Side-chain changes in an antibody Fv designed against a KOW domain-containing protein from Caudoviricetes

Target (residues cited without a prefix): MTKFKTGDRVVVARGSNAKLGCKGEVTHYGSVQGTVFVLLDGDTPNNLRWFYEESLDLLVDTPETAPFNLCPKQLAVLEAATELSEARIKFEKALDALNNKQ

Starting Fv (heavy chain H: and light chain L:, each numbered sequentially): VH: QVQLVQSGAEVKKPGASVKVSCKASGYTFIHHLIHWVRQAPGQGLEWMGTIRVKLGTPNYAQKFQGRVSMTRDTSTSTVYMELSSLRYEDTAVYYCARNRGDDDDEYEYYETITFDYWGQGTLVTVSS VL: QSVLTQPASVSGSPGQSITISCTGTSSDNVRINFVSWYQQHPGKAPKLMIYEDDERPSGVSSRFSGSKSGNTASLTISGLQAEDEADYYCFSEFIDSGIVFGGGTKLTVL

Folding the sequences together gives this model.
Amino acid sequence: MTKFKTGDRVVVARGSNAKLGCKGEVTHYGSVQGTVFVLLDGDTPNNLRWFYEESLDLLVDTPETAPFNLCPKQLAVLEAATELSEARIKFEKALDALNNKQ
Amino acid sequence: QVQLVQSGAEVKKPGASVKVSCKASGYTFIHHLIHWVRQAPGQGLEWMGTIRVKLGTPNYAQKFQGRVSMTRDTSTSTVYMELSSLRYEDTAVYYCARNRGDDDDEYEYYETITFDYWGQGTLVTVSS
Amino acid sequence: QSVLTQPASVSGSPGQSITISCTGTSSDNVRINFVSWYQQHPGKAPKLMIYEDDERPSGVSSRFSGSKSGNTASLTISGLQAEDEADYYCFSEFIDSGIVFGGGTKLTVL
């Protein structure tokens, strides 16, 4: 009996790689024993990544998925980009105010 | 820098066995798969199998099942590939290759099978 | 015999662009996944040029690019140079067929 089945929702729970905390759906077991191919949320169906069984935990949560289910590192980049954009807007407004007084 | 250094060329007779070594350096040895790929003269690349170095667990291509053995020695950071019952068609250059991934603490990193560093190759000639 | 088909040879002149194709054999449940590309000069070990379809390792010239559409991956080399003359192999893992190299393509720079 394998630990996972096709369609299982999983999270990368162990490992210090770039995908730690990423969620996805199990597709099949790989050619290397004990490896599981996962379609990570946000990846296209032709871009399957594999992990060892022991790196994955089963998600027994709601079947509804968010349209954005970003990995933690992707989310951190998005949050940083938002902060940068807000700072740029603030700078541009200040520059405009200075130029209008001139 | 990552380096894979293989043992020297060998000449064997049909029916004999050959054991090729691959010494790794410059990275955390147990965090990466090591693959073996061979290339017969004038031919393409052929994947033979892999070893999960952390556990010593091999996976062999079906073609070589029963004739190939892949092992490792963590104390010397060395992987071995042994091919038995040699035939003339086993004449080839044998490469070890590391699977791409982050070199991290105690965790392996594998998302795709990709060969980022290769040994220099070992010519095995099977001749009477 | 390989489930990954490459042309046997391609050629181009210095400064031109060329593309080498790598196509998965059509059959039920055969689906090309992430592709990597390897360059091999005579007498040398292969060198990784592209991984995960279009990612370039550090130290590989930006003249090399990869793409994938449907069941075909492509390696494009722009601004051909004499040193690009080599054999090129694609590699992938298939759900049903396992771990496979393409048959290889000899690039000649004329």

All structures and outcomes below are computed predictions for the binding interface, not measurements.

Design 1. H:R52Y and L:F34Y are made together. H:Arg52, in CDR-H2, lies against Tyr52 and forms a salt bridge with Glu54, while L:Phe34, in CDR-L1, rests on Asn47, Leu48 and Arg49. This binder is predicted to be far weaker than the starting design, which remains the working design. No reliable binding arrangement emerges. Tyrosine cannot replace arginine's charge, and an added hydroxyl may crowd L:34, but either change could be responsible.

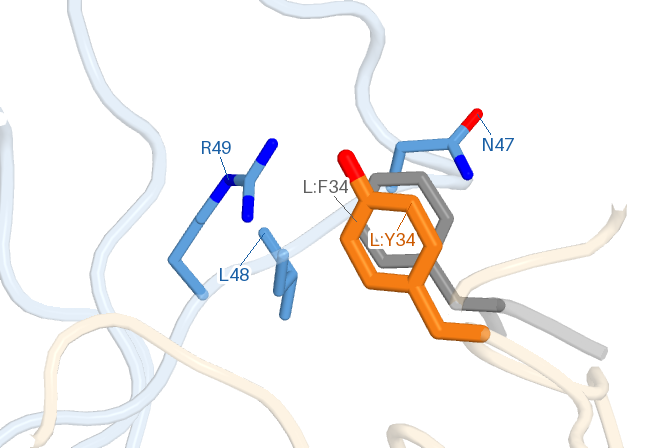
L:F34Y beside Asn47, Leu48 and Arg49, with the old side chain gray, the new one orange and target residues blue. Throughout, dashed lines are the polar contacts of just the one model drawn; the discussion ignores those that don't recur across predictions.

Design 2. H:N59Y replaces a CDR-H2 asparagine that contacts Val32 and Gln33 and hydrogen-bonds to the Gln33 backbone. In this variant, the modelled hold on the target is weaker. The ring meets Ser31 and Val32 but gives up Gln33, and the lost backbone bond is a likely cost. Elsewhere, L:Asp53 gains a hydrogen bond to Asn47, while H:Glu111 loses its salt bridge with Lys19.

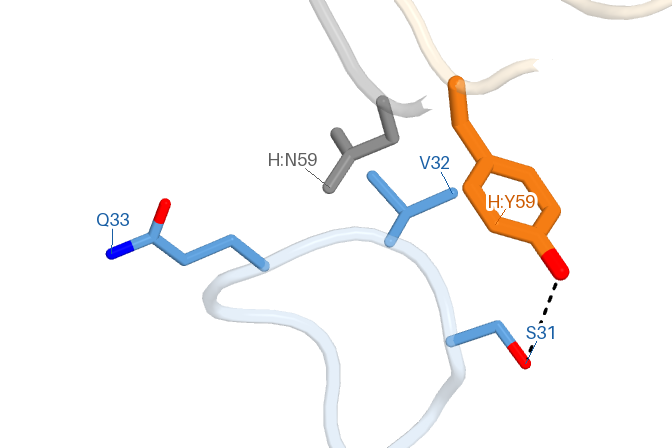
H:N59Y with Ser31, Val32 and Gln33.

Design 3. H:D104E lengthens a CDR-H3 aspartate that grazes Asn17, and L:F34N removes the ring lying across Asn47, Leu48 and Arg49. The variant's predicted affinity is much lower than the working design's. H:Glu104 settles against Asn17, and L:Asn34 touches Asn47 and hydrogen-bonds to the Leu48 backbone. The small amide probably fails to replace the ring's broad coverage, although neither change is tested alone.

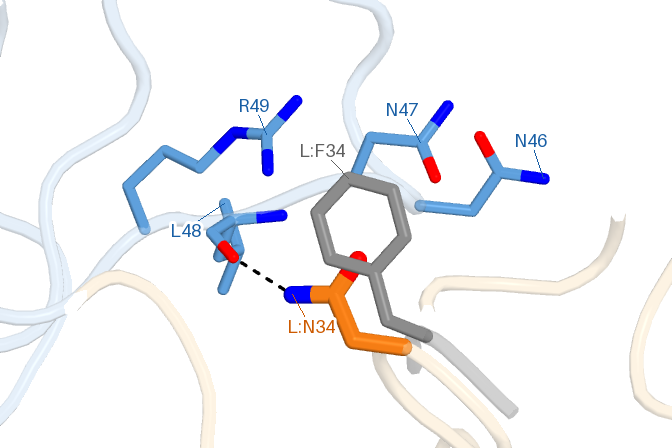
L:F34N with Asn46, Asn47, Leu48 and Arg49.

Design 4. H:I113F enlarges a CDR-H3 isoleucine that contacts Trp50. Here, predicted binding improves, and the variant becomes the working design. The phenylalanine keeps Trp50 and also reaches Val32 and Phe37, suggesting that a ring fills this hydrophobic patch more completely. H:Thr50 also comes into contact with Val32, and L:Lys68 lies closer against Asn46.

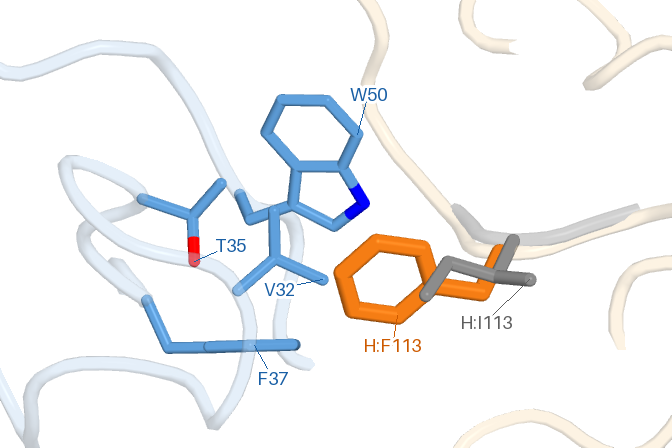
H:I113F among Val32, Thr35, Phe37 and Trp50.

Design 5. L:G98E puts an acidic side chain on a CDR-L3 glycine that only brushes Ser31. The change is predicted to hurt binding and is dropped. The glutamate finds no lasting partner on the target, while H:Phe113 loses Phe37 and L:Lys68 eases away from Asn46. Replacing the flexible glycine may disturb neighbouring contacts while offering nothing in return.

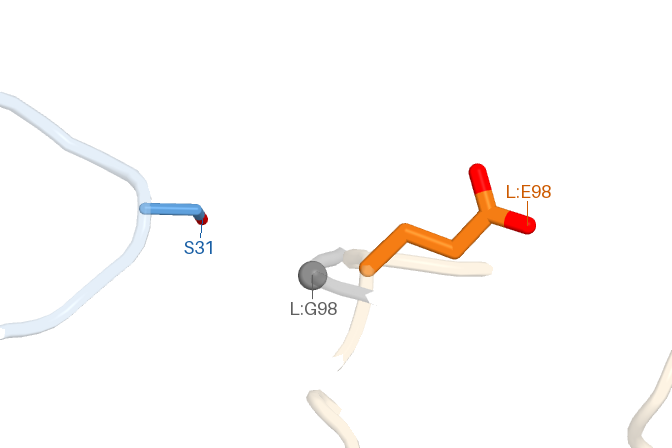
L:G98E near Ser31.

Design 6. H:L33F replaces the CDR-H1 leucine that sits against Trp50. The resulting binder is computed to be weaker than the working design. Yet the ring touches Val32, Trp50 and Tyr52, H:Glu108 gains a hydrogen bond to Tyr52, and H:Tyr109 meets Phe51. These contacts do not explain the decline, though crowding near H:Phe113 is possible.

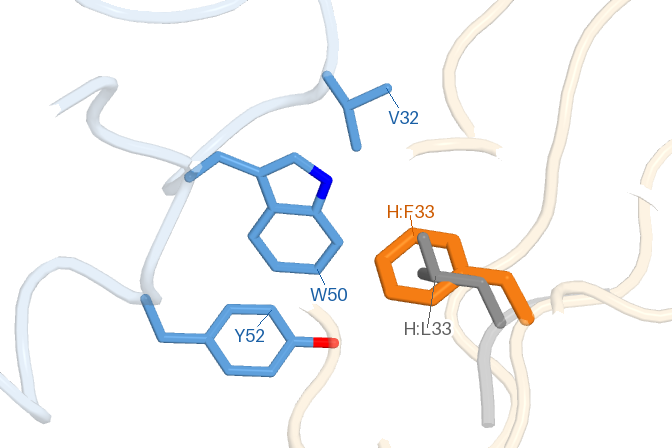
H:L33F with Val32, Trp50 and Tyr52.

Design 7. H:N59L and L:N33Y each replace an asparagine bonded to the target backbone, H:Asn59 at Gln33 and L:Asn33, in CDR-L1, at Leu48. In this variant, the predicted hold on the target is far weaker. The complex cannot be modelled with confidence. Leucine's side chain cannot hydrogen-bond and tyrosine is much longer than asparagine, so both anchors may be lost, but their separate effects are unknown.

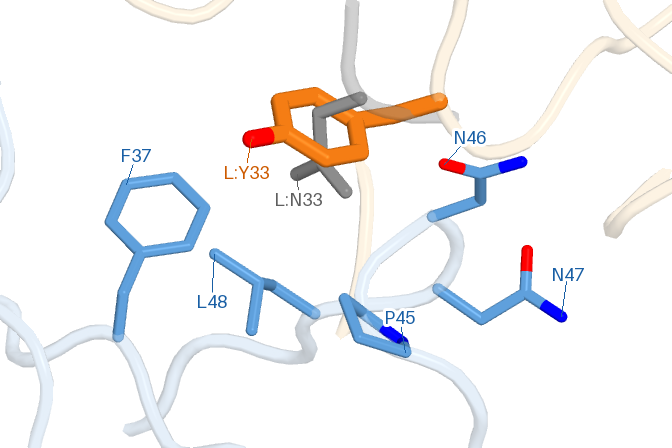
L:N33Y with Phe37 and the Pro45 to Leu48 segment.

Design 8. H:Y109S shrinks a CDR-H3 tyrosine that now only skims Gly15, and L:D53N neutralises a CDR-L2 aspartate in marginal contact with Asn47. Predicted affinity is higher than the working design's, and both changes are carried forward. L:Asn53 hydrogen-bonds to Asn47 and H:Ser109 lightly touches Gly15 and Asn17, although H:Glu111 loses its salt bridge with Lys19. The new bond, the removal of an underused ring, or both may account for the gain.

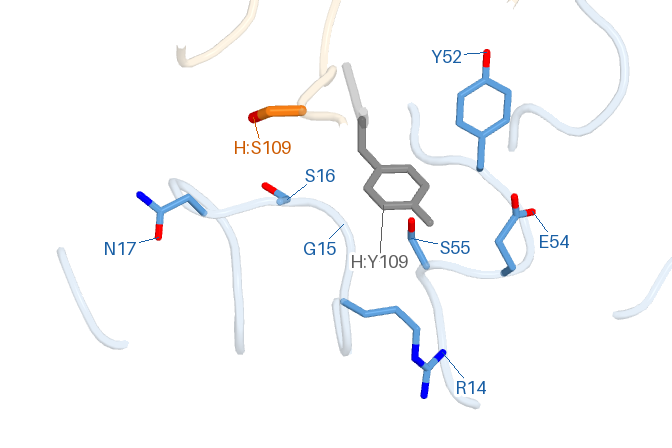
H:Y109S with Arg14 to Asn17, Tyr52, Glu54 and Ser55.

Design 9. L:N33D swaps amide for carboxylate in the residue that lies against Leu48 and bonds to its backbone. Predicted binding deteriorates sharply. The aspartate retains both interactions, and the only loss is between H:Glu111 and Phe51, so the contacts hardly explain an effect this large. A negative charge may be costly to bury beside Leu48.

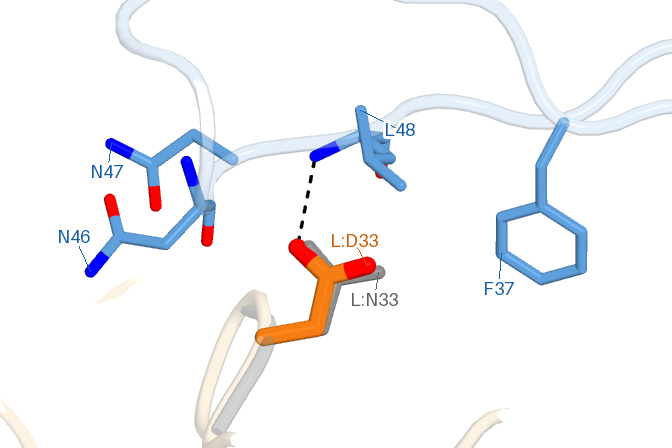
L:N33D with Phe37, Asn46, Asn47 and Leu48.

Design 10. H:R52K alters the residue paired with Tyr52 and Glu54, and L:I95A trims a CDR-L3 isoleucine resting on His28. Together, the changes are expected to hurt binding. Lysine keeps the Tyr52 contact and the Glu54 salt bridge, and alanine still touches His28, while H:Glu111 slips off Phe51. Both replacements probably cover less surface, but the loss cannot be assigned to either.

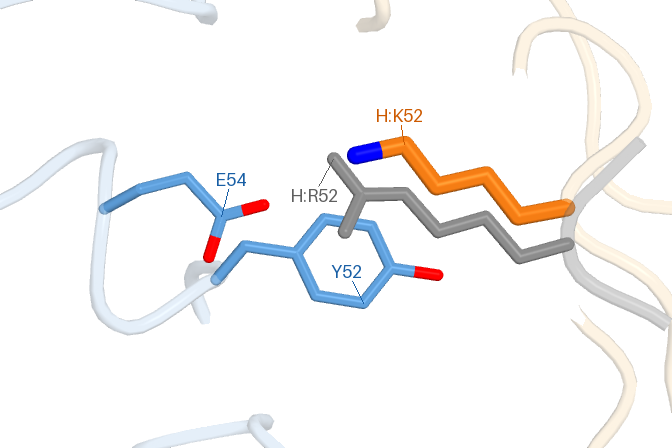
H:R52K with Tyr52 and Glu54.

Design 11. H:T112K replaces a CDR-H3 threonine in slight contact with Arg49 and Trp50. This binder is predicted to be weaker than the working design. The lysine places its positive charge close to that of Arg49, making repulsion the likely cause.

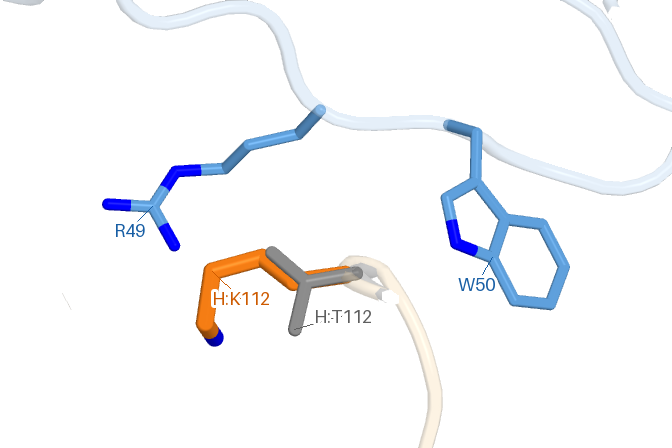
H:T112K near Arg49 and Trp50.

Design 12. H:E111S shortens a CDR-H3 glutamate that contacts Lys19, Arg49 and Phe51, hydrogen-bonds to Ser16 and pairs backbone to backbone with Trp50. It is combined with L:F34D, which removes the ring over Asn47, Leu48 and Arg49. The variant's modelled hold on the target is much weaker. H:Ser111 keeps only a backbone hydrogen bond to Trp50, and L:Lys68 loses a hydrogen bond to Asn47. L:Asp34 touches Asn47 and forms a salt bridge with Arg49, which apparently cannot offset the combined losses.

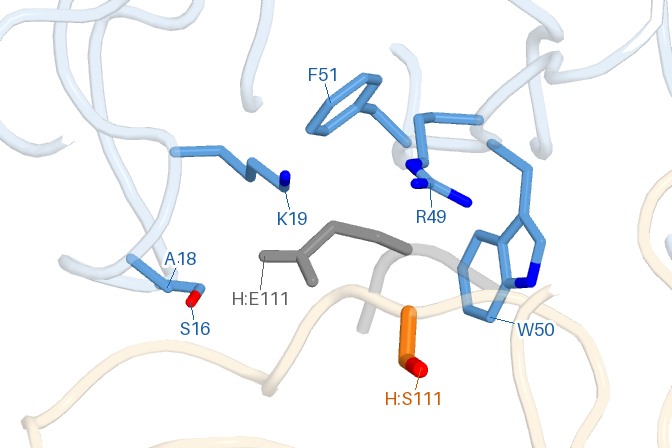
H:E111S with Ser16, Ala18, Lys19, Arg49, Trp50 and Phe51.

Design 13. H:Y110H puts a smaller ring at a CDR-H3 position that contacts Trp50 and Tyr52. The variant's computed affinity is higher, and it becomes the working design. Histidine keeps only Trp50, but H:Leu33 shifts from Trp50 to Tyr52, H:Tyr107 reaches Glu54 and H:Ser109 meets Phe51. The smaller ring may let the surrounding loop seat more closely.

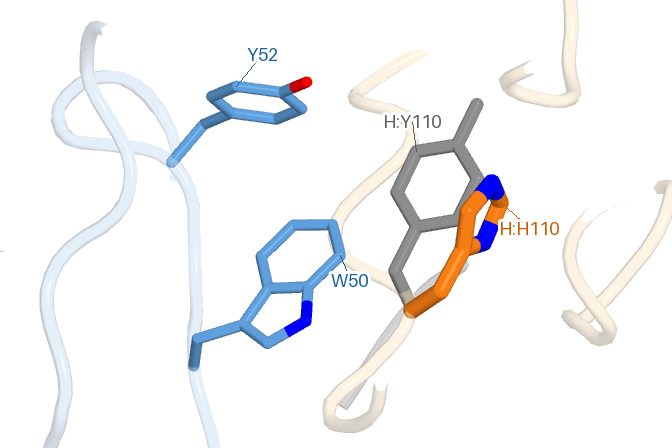
H:Y110H with Trp50 and Tyr52.

Design 14. H:E108S shortens a CDR-H3 glutamate lying against Tyr52. Predicted binding holds roughly steady, and the working design keeps its glutamate. The serine only grazes Trp50 and Tyr52, while H:Leu33 regains Trp50. Either the glutamate contributes little or the restored contact compensates.

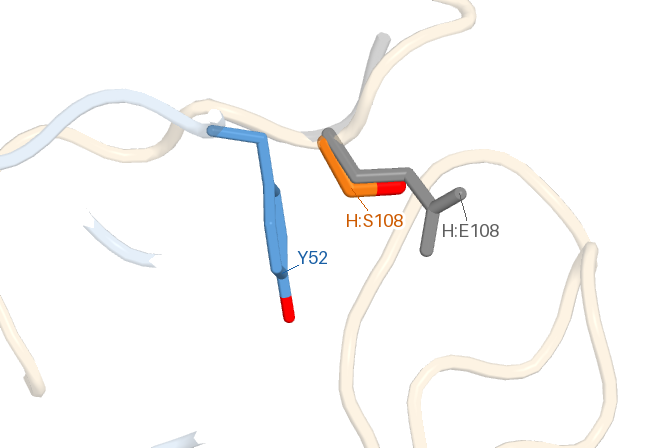
H:E108S beside Tyr52.

Design 15. H:S109L replaces a serine that now touches Phe51 and hydrogen-bonds to Ser55 and the Tyr52 backbone, and H:F113W enlarges the ring now resting on Val32 and Trp50. The pair is predicted to hurt binding and is not kept. Tryptophan adds Thr35, but leucine contacts only Ser16, and H:Tyr107 loses Arg14 and Glu54. The missing serine bonds are a plausible cause, although the larger ring may also contribute.

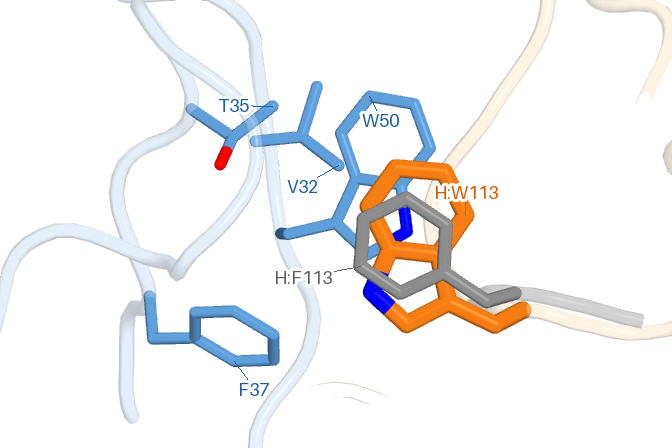
H:F113W among Val32, Thr35, Phe37 and Trp50.

The best design overall is design 13, which carries H:Y109S, H:Y110H, H:I113F and L:D53N. Its interface is modelled with confidence, and it is predicted to bind far better than the starting Fv.

Final sequence: VH: QVQLVQSGAEVKKPGASVKVSCKASGYTFIHHLIHWVRQAPGQGLEWMGTIRVKLGTPNYAQKFQGRVSMTRDTSTSTVYMELSSLRYEDTAVYYCARNRGDDDDEYESHETFTFDYWGQGTLVTVSS VL: QSVLTQPASVSGSPGQSITISCTGTSSDNVRINFVSWYQQHPGKAPKLMIYENDERPSGVSSRFSGSKSGNTASLTISGLQAEDEADYYCFSEFIDSGIVFGGGTKLTVL

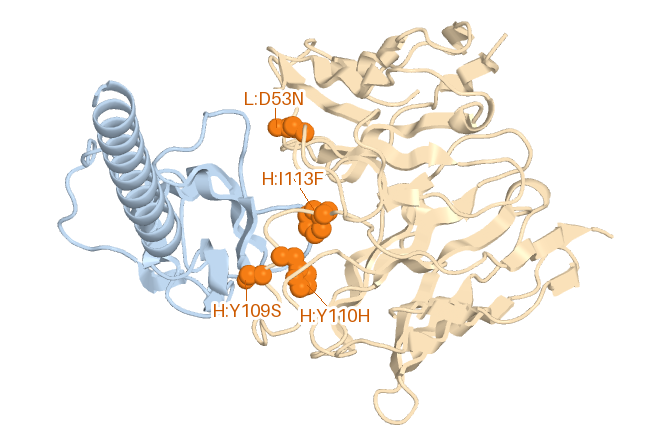
The whole final complex, with the target pale blue, the binder pale orange and side chains that differ from the start as orange spheres.

The predictions favor a binder whose CDR-H3 fits closely along the target strand from Arg49 to Tyr52. H:113 prefers phenylalanine to isoleucine against Val32 and Trp50, while H:110 prefers histidine to tyrosine and H:33 leucine to phenylalanine. A small hydrogen-bonding residue appears to suit H:109, near Tyr52 and Ser55. H:108 tolerates serine in place of glutamate.

Around this core, the favored design has opposite charges matched: H:Glu111 with Lys19 and Arg49, L:Glu52 with Arg49, and H:Arg52 with Glu54. Neutral asparagines are preferred at H:59 and L:33, where they bond to the backbones of Gln33 and Leu48, and L:Asn53 adds a bond to Asn47. L:Phe34 covers Asn47 to Arg49, and every variant replacing it is predicted to bind far worse, though each carries a second change.

The predictions argue against a positive charge at H:112 beside Arg49, an acid at L:33 or L:98, and added bulk at H:33 or H:59. They favor close fit and intact backbone hydrogen bonds over simply touching more of the target.